# Editing a nanobody against a bacterial GIY-YIG domain

The nanobody covers a surface of a bacterial GIY-YIG domain-containing protein made up of a stretch of β-strand, the loop that follows it and the side of a neighbouring helix. All structures and binding effects described here are computed, and only experiments could confirm them.

Target sequence: MNYVYILKCVDGTLYTGWTNNLEKRLKAHSSGKGAKYTRCRLPVELVYYEVYEDKISAMKREYEIKKLKRNEKLELIKK

Starting nanobody: QVKLQESGGGLVQPGESLTLSCAVSVRDFSIYPLGWYRQAPGKQREMVASIFPNGTTNYLDSVKGRFTVSRDNTKNTVKLQMNSLKPEDTAIYYCNAYARYYGRRYNYWGQGTQVTVSS

A model of the two together, with the target as the first chain:
């Protein structure tokens, strides 16, 4: 399974990513072995995710979410 | 593939407390949003409490301050502490988990546990 997810960072900013193993990826972010962006903004919290069977659909969705304005991402998280 | 089993229901007097527990059988339990729903006779199922992986909770207005939802990612359980029970809380209580597949929410339900508060 492929996951498109949003993390809330300590500074309140939102990070969007994709992975084939969400639990493992969250541990990597929290341990400082994640992306450069999140390593400087620990702790991070999972606030949203979606599941996709195929990688291409997950990557397209990650790209779409990254283009959303902050308030649009917040509306997605609330649902 | 996702199995939920509720326990802890029963018959109590008004003002008493109960703790509901739900054992959840799933891979990656820690990433699932979890919750409790209830259905009284002749009524629709309604959300009572929910808890997201980050610990954020939501409650039905009529239970705020009386009910507390919690999760234990090491035991794969979700609990509902119900205090100051009232006859209107009488219902079958269902454990819930969900995930969004291609943007569509898919729910997993337990069989339910009966809570009866005598009038």
């Amino acid at each position: 399974m492929n996951y498109v997810y949003i993390l809330k960072c300590v500074d309140g900013t939102l990070y969007t990513g994709w992975t084939n193993n969400l639990e493992k990826r969250l541990k990597a972010h929290s341990s400082g072995k994640g992306a450069k962006y999140t390593r400087c903004r620990l702790p991070v919290e999972l606030v949203y995710y979606e599941v996709y069977e195929d990688k291409i659909s997950a990557m397209k969705r990650e790209y779409e979410i990254k283009k959303l304005k902050r308030n649009e991402k917040l509306e997605l998280i609330k649902k | 593939q996702v199995k939920l089993q509720e326990s802890g229901g029963g018959l109590v007097q008004p003002g008493e407390s109960l703790t509901l527990s739900c054992a959840v059988s799933v891979r990656d339990f820690s990433i699932y949003p979890l919750g409790w729903y209830r259905q009284a006779p002749g009524k629709q199922r309604e959300m009572v409490a929910s808890i997201f992986p980050n610990g954020t909770t939501n409650y039905l207005d009529s239970v705020k301050g009386r009910f507390t939802v919690s999760r234990d990612n090491t035991k794969n359980t979700v609990k509902l502490q119900m205090n100051s029970l009232k006859p209107e809380d009488t219902a079958i209580y269902y454990c819930n988990a969900y995930a969004r597949y291609y943007g569509r929410r898919y729910n997993y339900w337990g069989q339910g546990t009966q809570v009866t508060v005598s009038s």

Residues are numbered sequentially along each chain, without an antibody numbering scheme. Edits always name binder residues, and the partners they contact belong to the target. Each design is compared with its parent, the best design up to that point.

## 1. Tyr102Thr

Binder Tyr102, in CDR3, pairs its backbone with target Val51, packs against Tyr52 and Glu53, and hydrogen-bonds to Asp54 and the Glu53 backbone. What happens with threonine here?

Result: The design is a much poorer predicted binder, with no reliable placement on the target. Threonine may be too short to replace the ring's contacts.

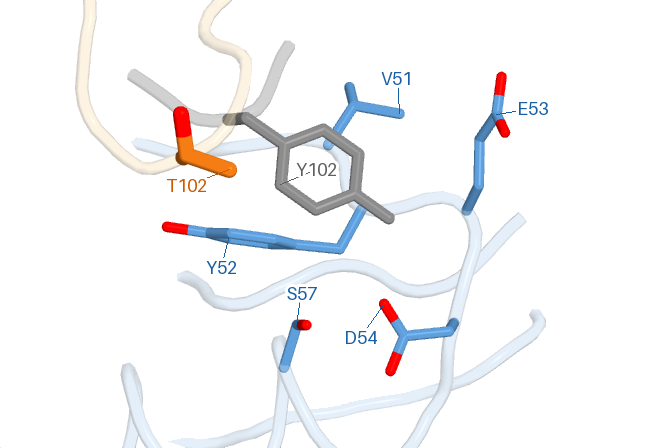
Tyr102Thr near target Val51, Tyr52, Glu53 and Asp54, with the old side chain gray, the new one orange and target residues blue. These views use one predicted model apiece and draw its polar contacts as dashes; the discussion ignores those that don't recur across predictions.

## 2. Tyr32Pro + Arg100Asn + Gly103Asn

Binder Arg100 lies against target Tyr48 and Glu50 and hydrogen-bonds to the backbones of Val51 and Lys79. Tyr32 only grazes target Tyr49, as Gly103 does Tyr52. What does replacing all three do?

Result: The predicted effect is strongly negative, and the binding mode is uncertain. Proline could distort CDR1, or the asparagines could disturb CDR3, but the effects cannot be separated.

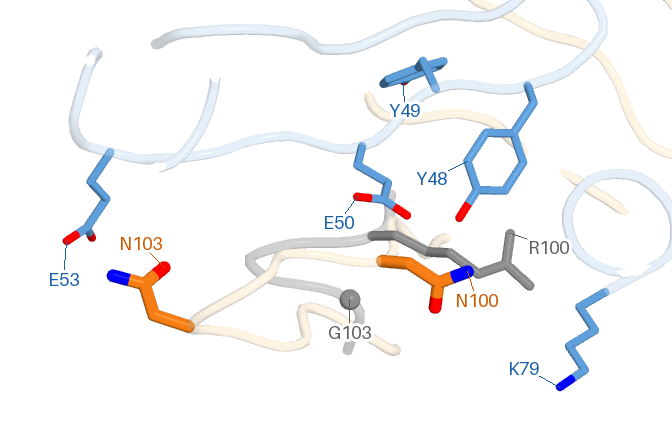
Arg100Asn and Gly103Asn, with target Tyr48, Glu50, Glu53 and Lys79.

## 3. Asn54Tyr

In CDR2, binder Asn54 rests against target Glu45. How does a larger, aromatic residue fare?

Result: The edit is predicted to be neutral, so the parent stays. The tyrosine packs on Leu26 of the target helix instead, while binder Asp28 loses its packing on Glu23. This edge of the interface seems able to trade one contact for another.

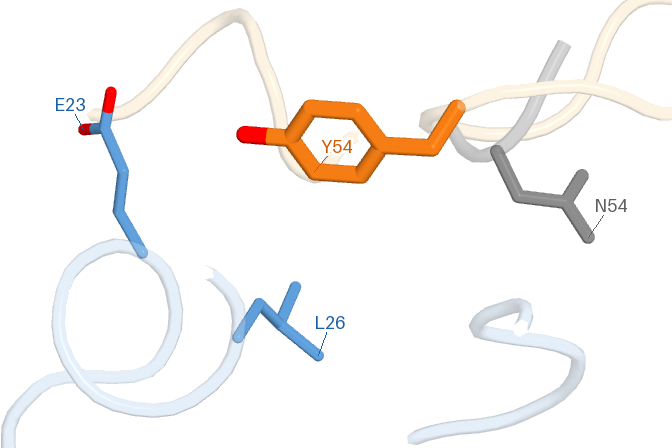
Asn54Tyr near target Glu23 and Leu26, with the old binder laid onto the new pose.

## 4. Arg100Trp + Tyr101Met

Binder Arg100 touches target Tyr48, Glu50 and Lys79 and pairs with the Val51 backbone, while Tyr101 packs on Val51. What follows from tryptophan and methionine at these positions?

Result: The pair is predicted to be highly deleterious, leaving no dependable model of the complex. A rigid indole might crowd the backbone pairing, though the methionine could also contribute.

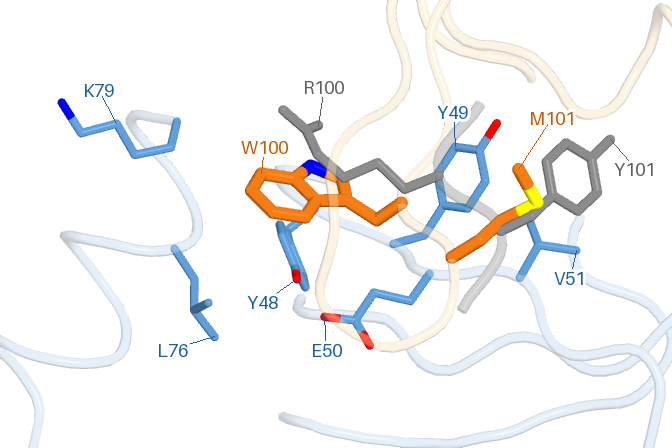
Arg100Trp and Tyr101Met beside target Tyr48, Glu50, Val51 and Lys79.

## 5. Tyr102Ser

Binder Tyr102 reaches along the target from Val51 to Asp54. How does serine, small and also bearing a hydroxyl, compare?

Result: This is a far poorer predicted binder that finds no convincing pose. As with threonine, a hydroxyl so near the backbone probably cannot reach the tyrosine's partners.

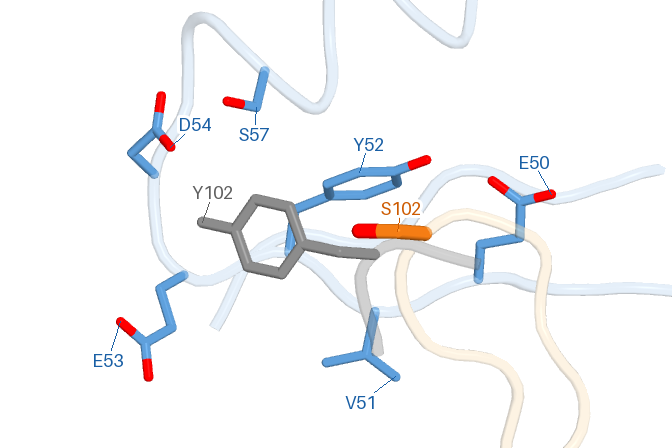
Tyr102Ser, with target Val51, Tyr52, Glu53 and Asp54.

## 6. Pro53Val + Tyr102Met

Binder Pro53 packs on target Leu46, and Tyr102 both packs and hydrogen-bonds around target Glu53. What do two nonpolar replacements do?

Result: The predicted effect is large and negative, with the binder's position unresolved. Methionine lacks a good hydrogen-bonding group and valine may loosen the CDR2 turn; either could be responsible.

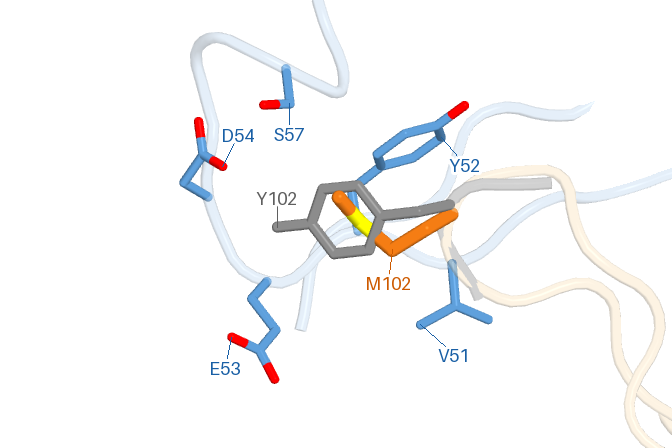
Tyr102Met near target Val51, Tyr52, Glu53 and Asp54.

## 7. Asp28Ile

Binder Asp28, in CDR1, sits against target Glu23, putting two negative charges close together. What is the effect of isoleucine?

Result: The edit is predicted to be strongly deleterious, and no trustworthy pose emerges. The contacts do not explain this, since removing a repulsion would be expected to help. The aspartate may support the shape of CDR1.

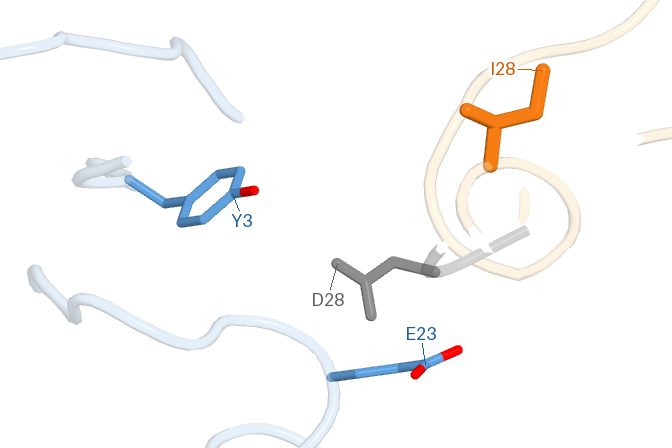
Asp28Ile near target Tyr3 and Glu23, with the variant laid onto the parent's pose.

## 8. Phe52Val + Pro53Ala + Tyr102Arg

Binder Phe52 and Pro53 cover target Val47 and Leu46, and Tyr102 meets the acidic Glu53 and Asp54. How do two smaller side chains and a positive charge fare?

Result: The design is a much poorer predicted binder, without a well-defined complex. Arginine might seem to suit the acidic loop, but any benefit could be masked by lost CDR2 packing.

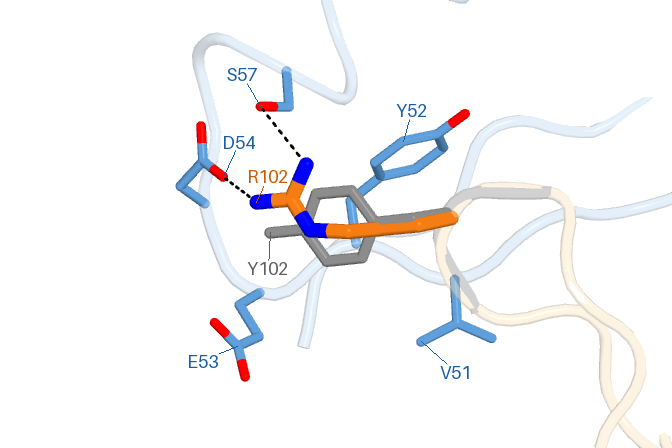
Tyr102Arg, with target Tyr52, Glu53, Asp54 and Ser57.

## 9. Tyr101Leu + Tyr102Asn

Binder Tyr101 packs on target Val51, and Tyr102 contacts Val51 through Asp54. What happens when both rings are replaced?

Result: The predicted effect is positive, and this design becomes the parent. Leu101 packs on target Met1 and Val51. Asn102 keeps the backbone pairing with Val51, rests on Glu53 and hydrogen-bonds to both its backbone and side chain.

The pose also shifts. Binder Phe52 and Pro53 gain target Tyr49, and Tyr98 gains Lys79, while Asp28 and Ser30 leave Glu23. Position 102 evidently need not be aromatic, at least beside Leu101. An amide may provide hydrogen bonds that serine and threonine cannot, but neither edit is tested alone.

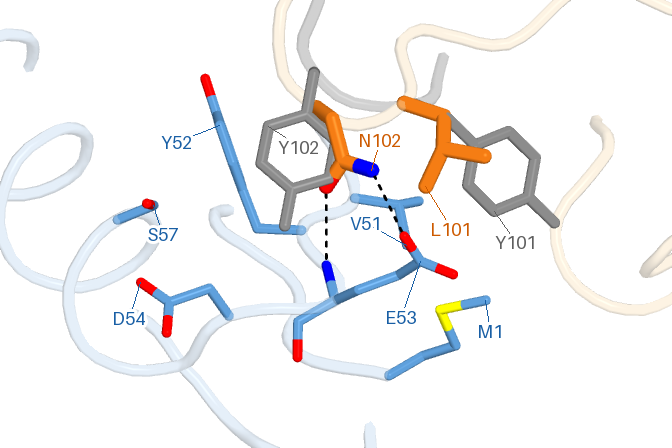
Tyr101Leu and Tyr102Asn beside target Met1, Val51 and Glu53.

## 10. Ile31Phe + Arg100Met + Gly103Trp

In the new parent, binder Ile31 packs on target Val51 and makes a backbone hydrogen bond to Tyr49. Arg100 pairs with Val51 and forms a salt bridge with Glu50, though it lies near the like-charged Arg61. Gly103 brushes Tyr52. What do three hydrophobic replacements do?

Result: They are predicted to be very deleterious, with no credible pose. Two large rings may crowd the strand, and the salt bridge is no longer possible; the cause is not isolated.

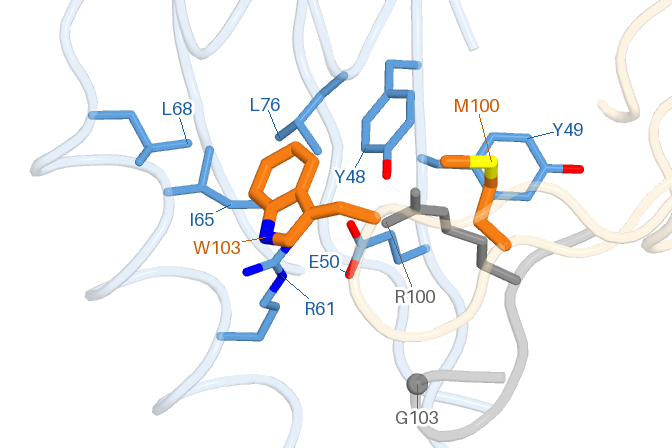
Arg100Met and Gly103Trp near target Tyr48, Glu50 and Arg61, with the variant laid onto the parent's pose.

## 11. Ile31Leu

Binder Ile31 sits on target Val51 with its backbone bonded to Tyr49. How does its isomer leucine compare?

Result: The predicted effect is strongly negative, and the binder cannot be placed with confidence. Size and hydrophobicity hardly change, so shape is the likely reason. Isoleucine's β-branch may fit this spot and favor the extended backbone that bonds to the strand.

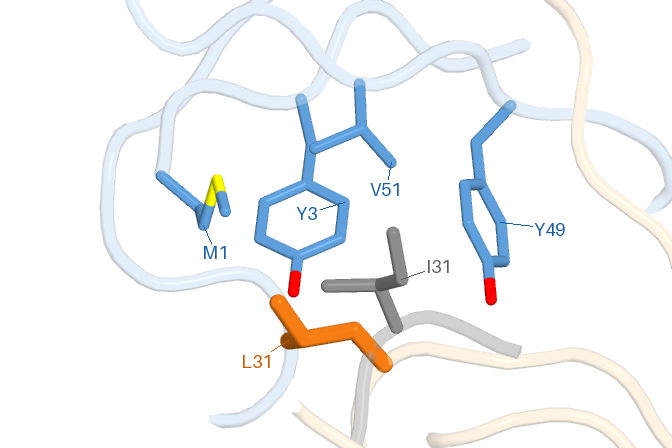
Ile31Leu near target Met1, Tyr3, Tyr49 and Val51, with the variant laid onto the parent's pose.

## 12. Ile31Asp + Tyr32His + Pro53Tyr

All three binder residues meet target Tyr49: Ile31 through a backbone hydrogen bond, Tyr32 faintly and Pro53 by packing. Ile31 also touches Val51. What comes of changing them together?

Result: The design is a far poorer predicted binder, and its pose is uncertain. A carboxylate against nonpolar Val51 is a plausible cause, consistent with the sensitivity of position 31, but the other edits may share the cost.

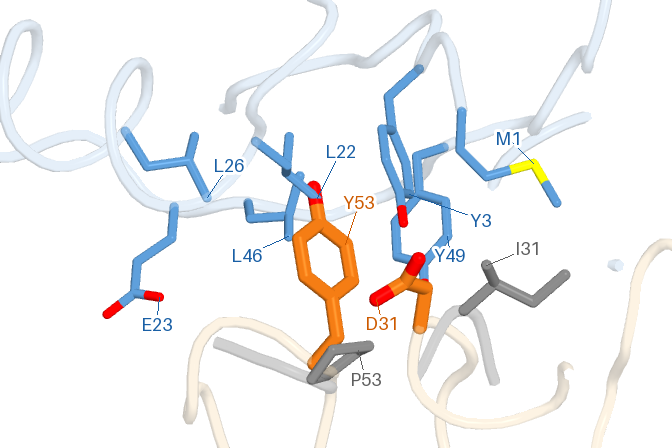
Ile31Asp and Pro53Tyr near target Tyr3, Leu22, Leu46 and Tyr49, with the variant laid onto the parent's pose.

## 13. Tyr32Val + Asn54Arg + Gly103Tyr

Binder Asn54 now packs on target Leu26, while Tyr32 and Gly103 make only glancing contact with Tyr49 and Tyr52. How does this combination fare?

Result: It is predicted to be strongly deleterious, yielding no reliable complex. Such light contacts explain little. Tyr32 and Gly103 may shape their loops, or arginine may be unwelcome near the helix's basic residues.

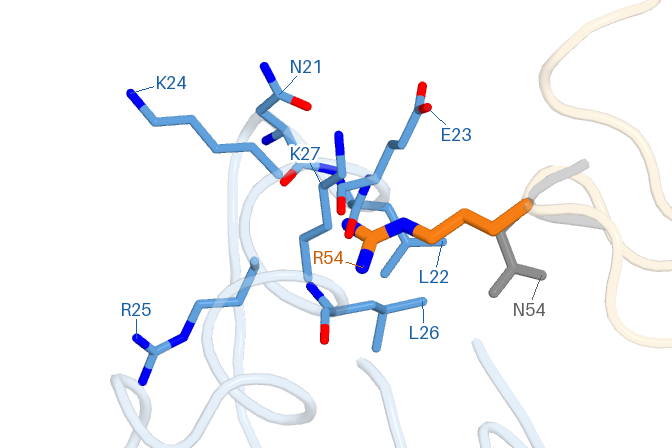
Asn54Arg near target Glu23, Arg25, Leu26 and Lys27, with the variant laid onto the parent's pose.

## 14. Pro33Leu

Binder Pro33, in CDR1, packs against target Tyr49. What does leucine do here?

Result: The design is a much better predicted binder and becomes the parent. Leu33 keeps the packing and adds a backbone hydrogen bond to Tyr49. Proline has no amide hydrogen to donate, so freeing the backbone probably explains much of the gain. Binder Pro53 and Asn54 also settle against target Leu22, and Asn54 against Glu23, while Asn102 loses its packing on Glu53.

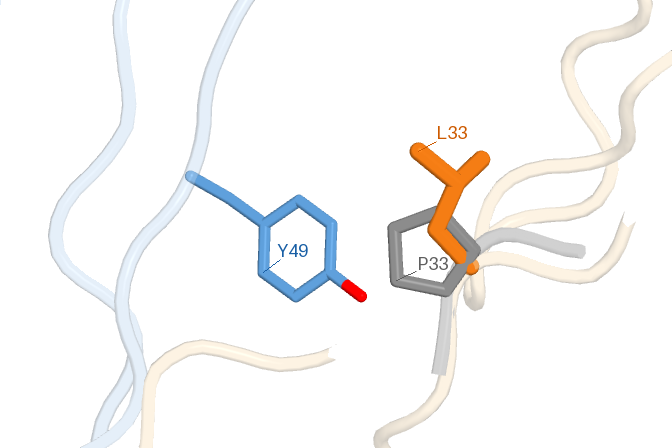
Pro33Leu beside target Tyr49.

## 15. Phe52Tyr

Binder Phe52 lies across target Leu46, Val47 and Tyr49. What difference does a hydroxyl make?

Result: The edit is predicted to be neutral and is not kept. The ring holds its contacts and gains a hydrogen bond to the Val47 backbone. Elsewhere, binder Asn102 packs on Glu53 again and Arg100 loses a hydrogen bond to Tyr48. The new bond may merely replace one with water.

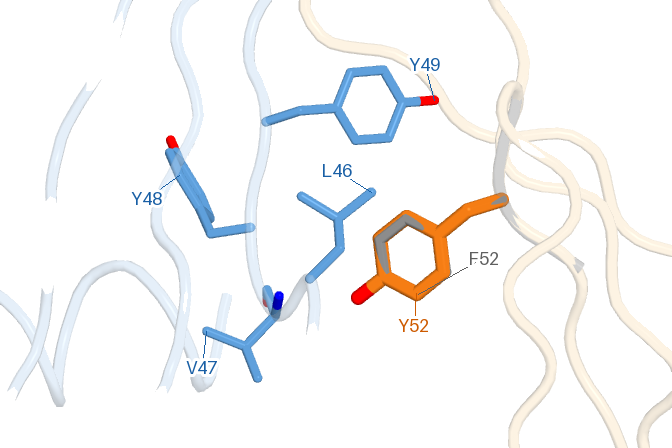
Phe52Tyr against target Leu46, Val47 and Tyr49.

## 16. Leu33Glu + Tyr98Phe + Ala99Val

Binder Leu33 packs on target Tyr49 and bonds to it through the backbone. Tyr98 and Ala99, in CDR3, only skim that residue. What is the effect of these three edits?

Result: Together they are predicted to be beneficial, giving a new parent. Glu33 retains both Tyr49 contacts and adds a salt bridge to target Lys79. Phe98 packs on Lys79, and Val99 on Val51. Closer packing or the charge pair could account for the gain; this design alone cannot say which.

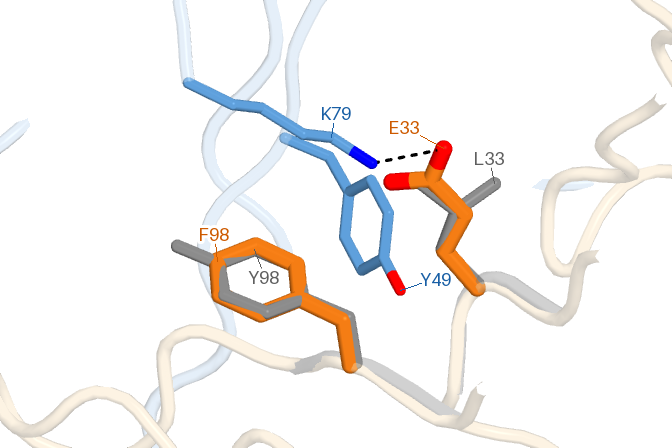
Leu33Glu and Tyr98Phe, with target Tyr49 and Lys79.

## 17. Leu101Phe

Binder Leu101 rests on target Val51. How does an aromatic ring compare?

Result: The predicted effect is negligible, and leucine stays. Phe101 reaches target Met1 and Glu53 as well as Val51, but binder Ile31 loses Met1. The packing seems to be redistributed with little net gain.

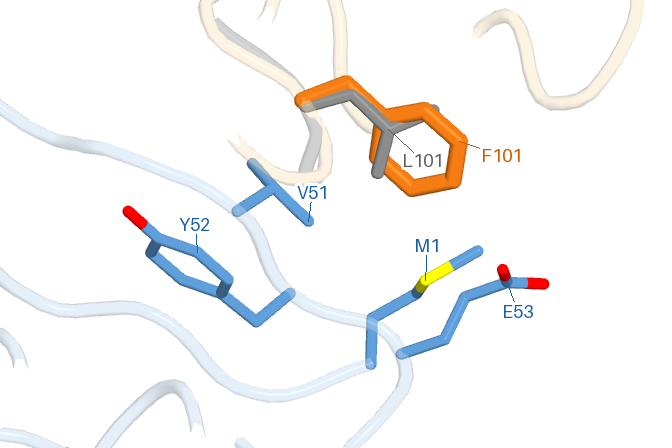
Leu101Phe near target Met1, Val51 and Glu53.

## 18. Glu33Leu

Binder Glu33 packs on and hydrogen-bonds to target Tyr49 and forms a salt bridge with Lys79. What happens when leucine returns?

Result: The edit is predicted to be neutral, so the parent is unchanged. Both Tyr49 contacts persist. The salt bridge and binder Phe98's packing on Lys79 disappear, while Arg100 gains a hydrogen bond to the Lys79 backbone. The charge pair thus appears dispensable, suggesting that design 16 owes its gain mainly to Phe98, Val99 or both.

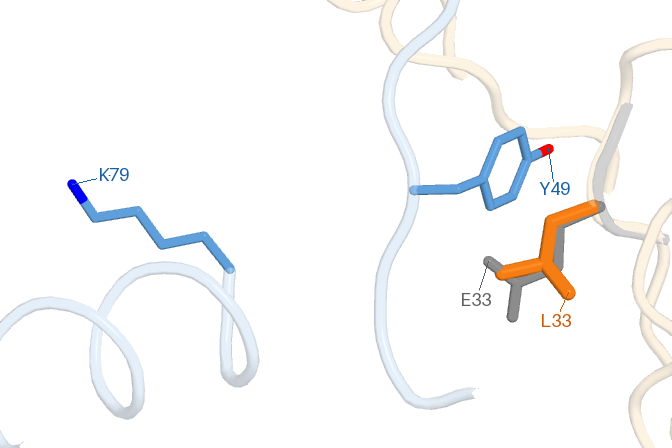
Glu33Leu, with target Tyr49 and Lys79.

## 19. Arg100Leu

Binder Arg100 packs on target Tyr48 and Glu50 and pairs with the Val51 backbone. What does leucine change?

Result: The design is neither a better nor a poorer predicted binder, and arginine is retained. Leu100 keeps the Glu50 packing and the backbone pairing, although the Tyr48 contact goes and binder Phe98 leaves Lys79. The backbone probably matters more here than the charge, so the losses in designs 2, 4 and 10 cannot simply be blamed on removing arginine.

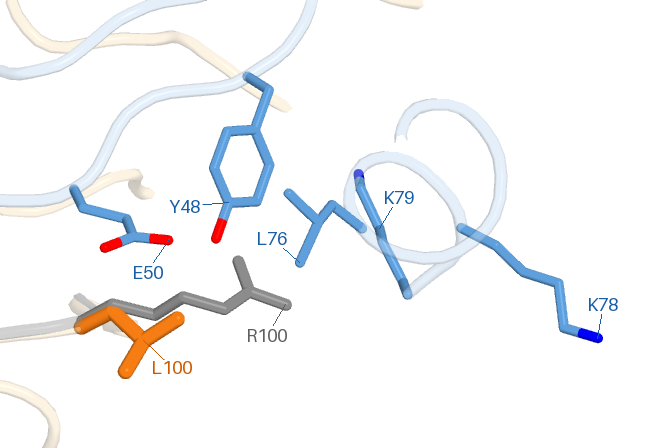
Arg100Leu near target Tyr48, Glu50 and Lys79.

## The best design

Design 16 is the best overall, a far better predicted binder than the starting nanobody, with a confidently modelled interface. It carries Pro33Glu + Tyr98Phe + Ala99Val + Tyr101Leu + Tyr102Asn.

Final sequence: QVKLQESGGGLVQPGESLTLSCAVSVRDFSIYELGWYRQAPGKQREMVASIFPNGTTNYLDSVKGRFTVSRDNTKNTVKLQMNSLKPEDTAIYYCNAFVRLNGRRYNYWGQGTQVTVSS

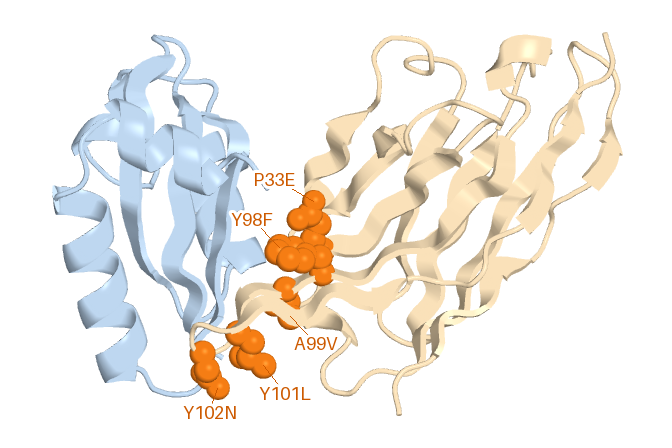
The final complex, with the target pale blue, the binder pale orange and side chains that differ from the start as orange spheres.

## What this target wants from a binder

The predictions favor backbone hydrogen bonds along the target's strand: binder positions 31 and 33 to Tyr49, and 100 and 102 to Val51. Position 33 does well with leucine or glutamate in place of proline, and position 100 accepts leucine as well as arginine.

Around these bonds, the models favor fitted nonpolar packing. Binder Ile31, Val99 and leucine or phenylalanine at 101 cover target Val51, and Phe98 meets Lys79. An aromatic residue at binder position 52 spans target Leu46, Val47 and Tyr49, with Pro53 and Asn54 against the helix. At 102, asparagine, introduced together with Leu101, hydrogen-bonds to target Glu53.

The predictions argue against proline at 33, even a conservative change of Ile31, and, in the starting design, serine or threonine at 102 or isoleucine at 28. Changes to binder Tyr32, Pro53 and Gly103 appear only in poorly predicted combinations, so they call for caution. An extra salt bridge or hydrogen bond at the rim brings little predicted benefit by itself.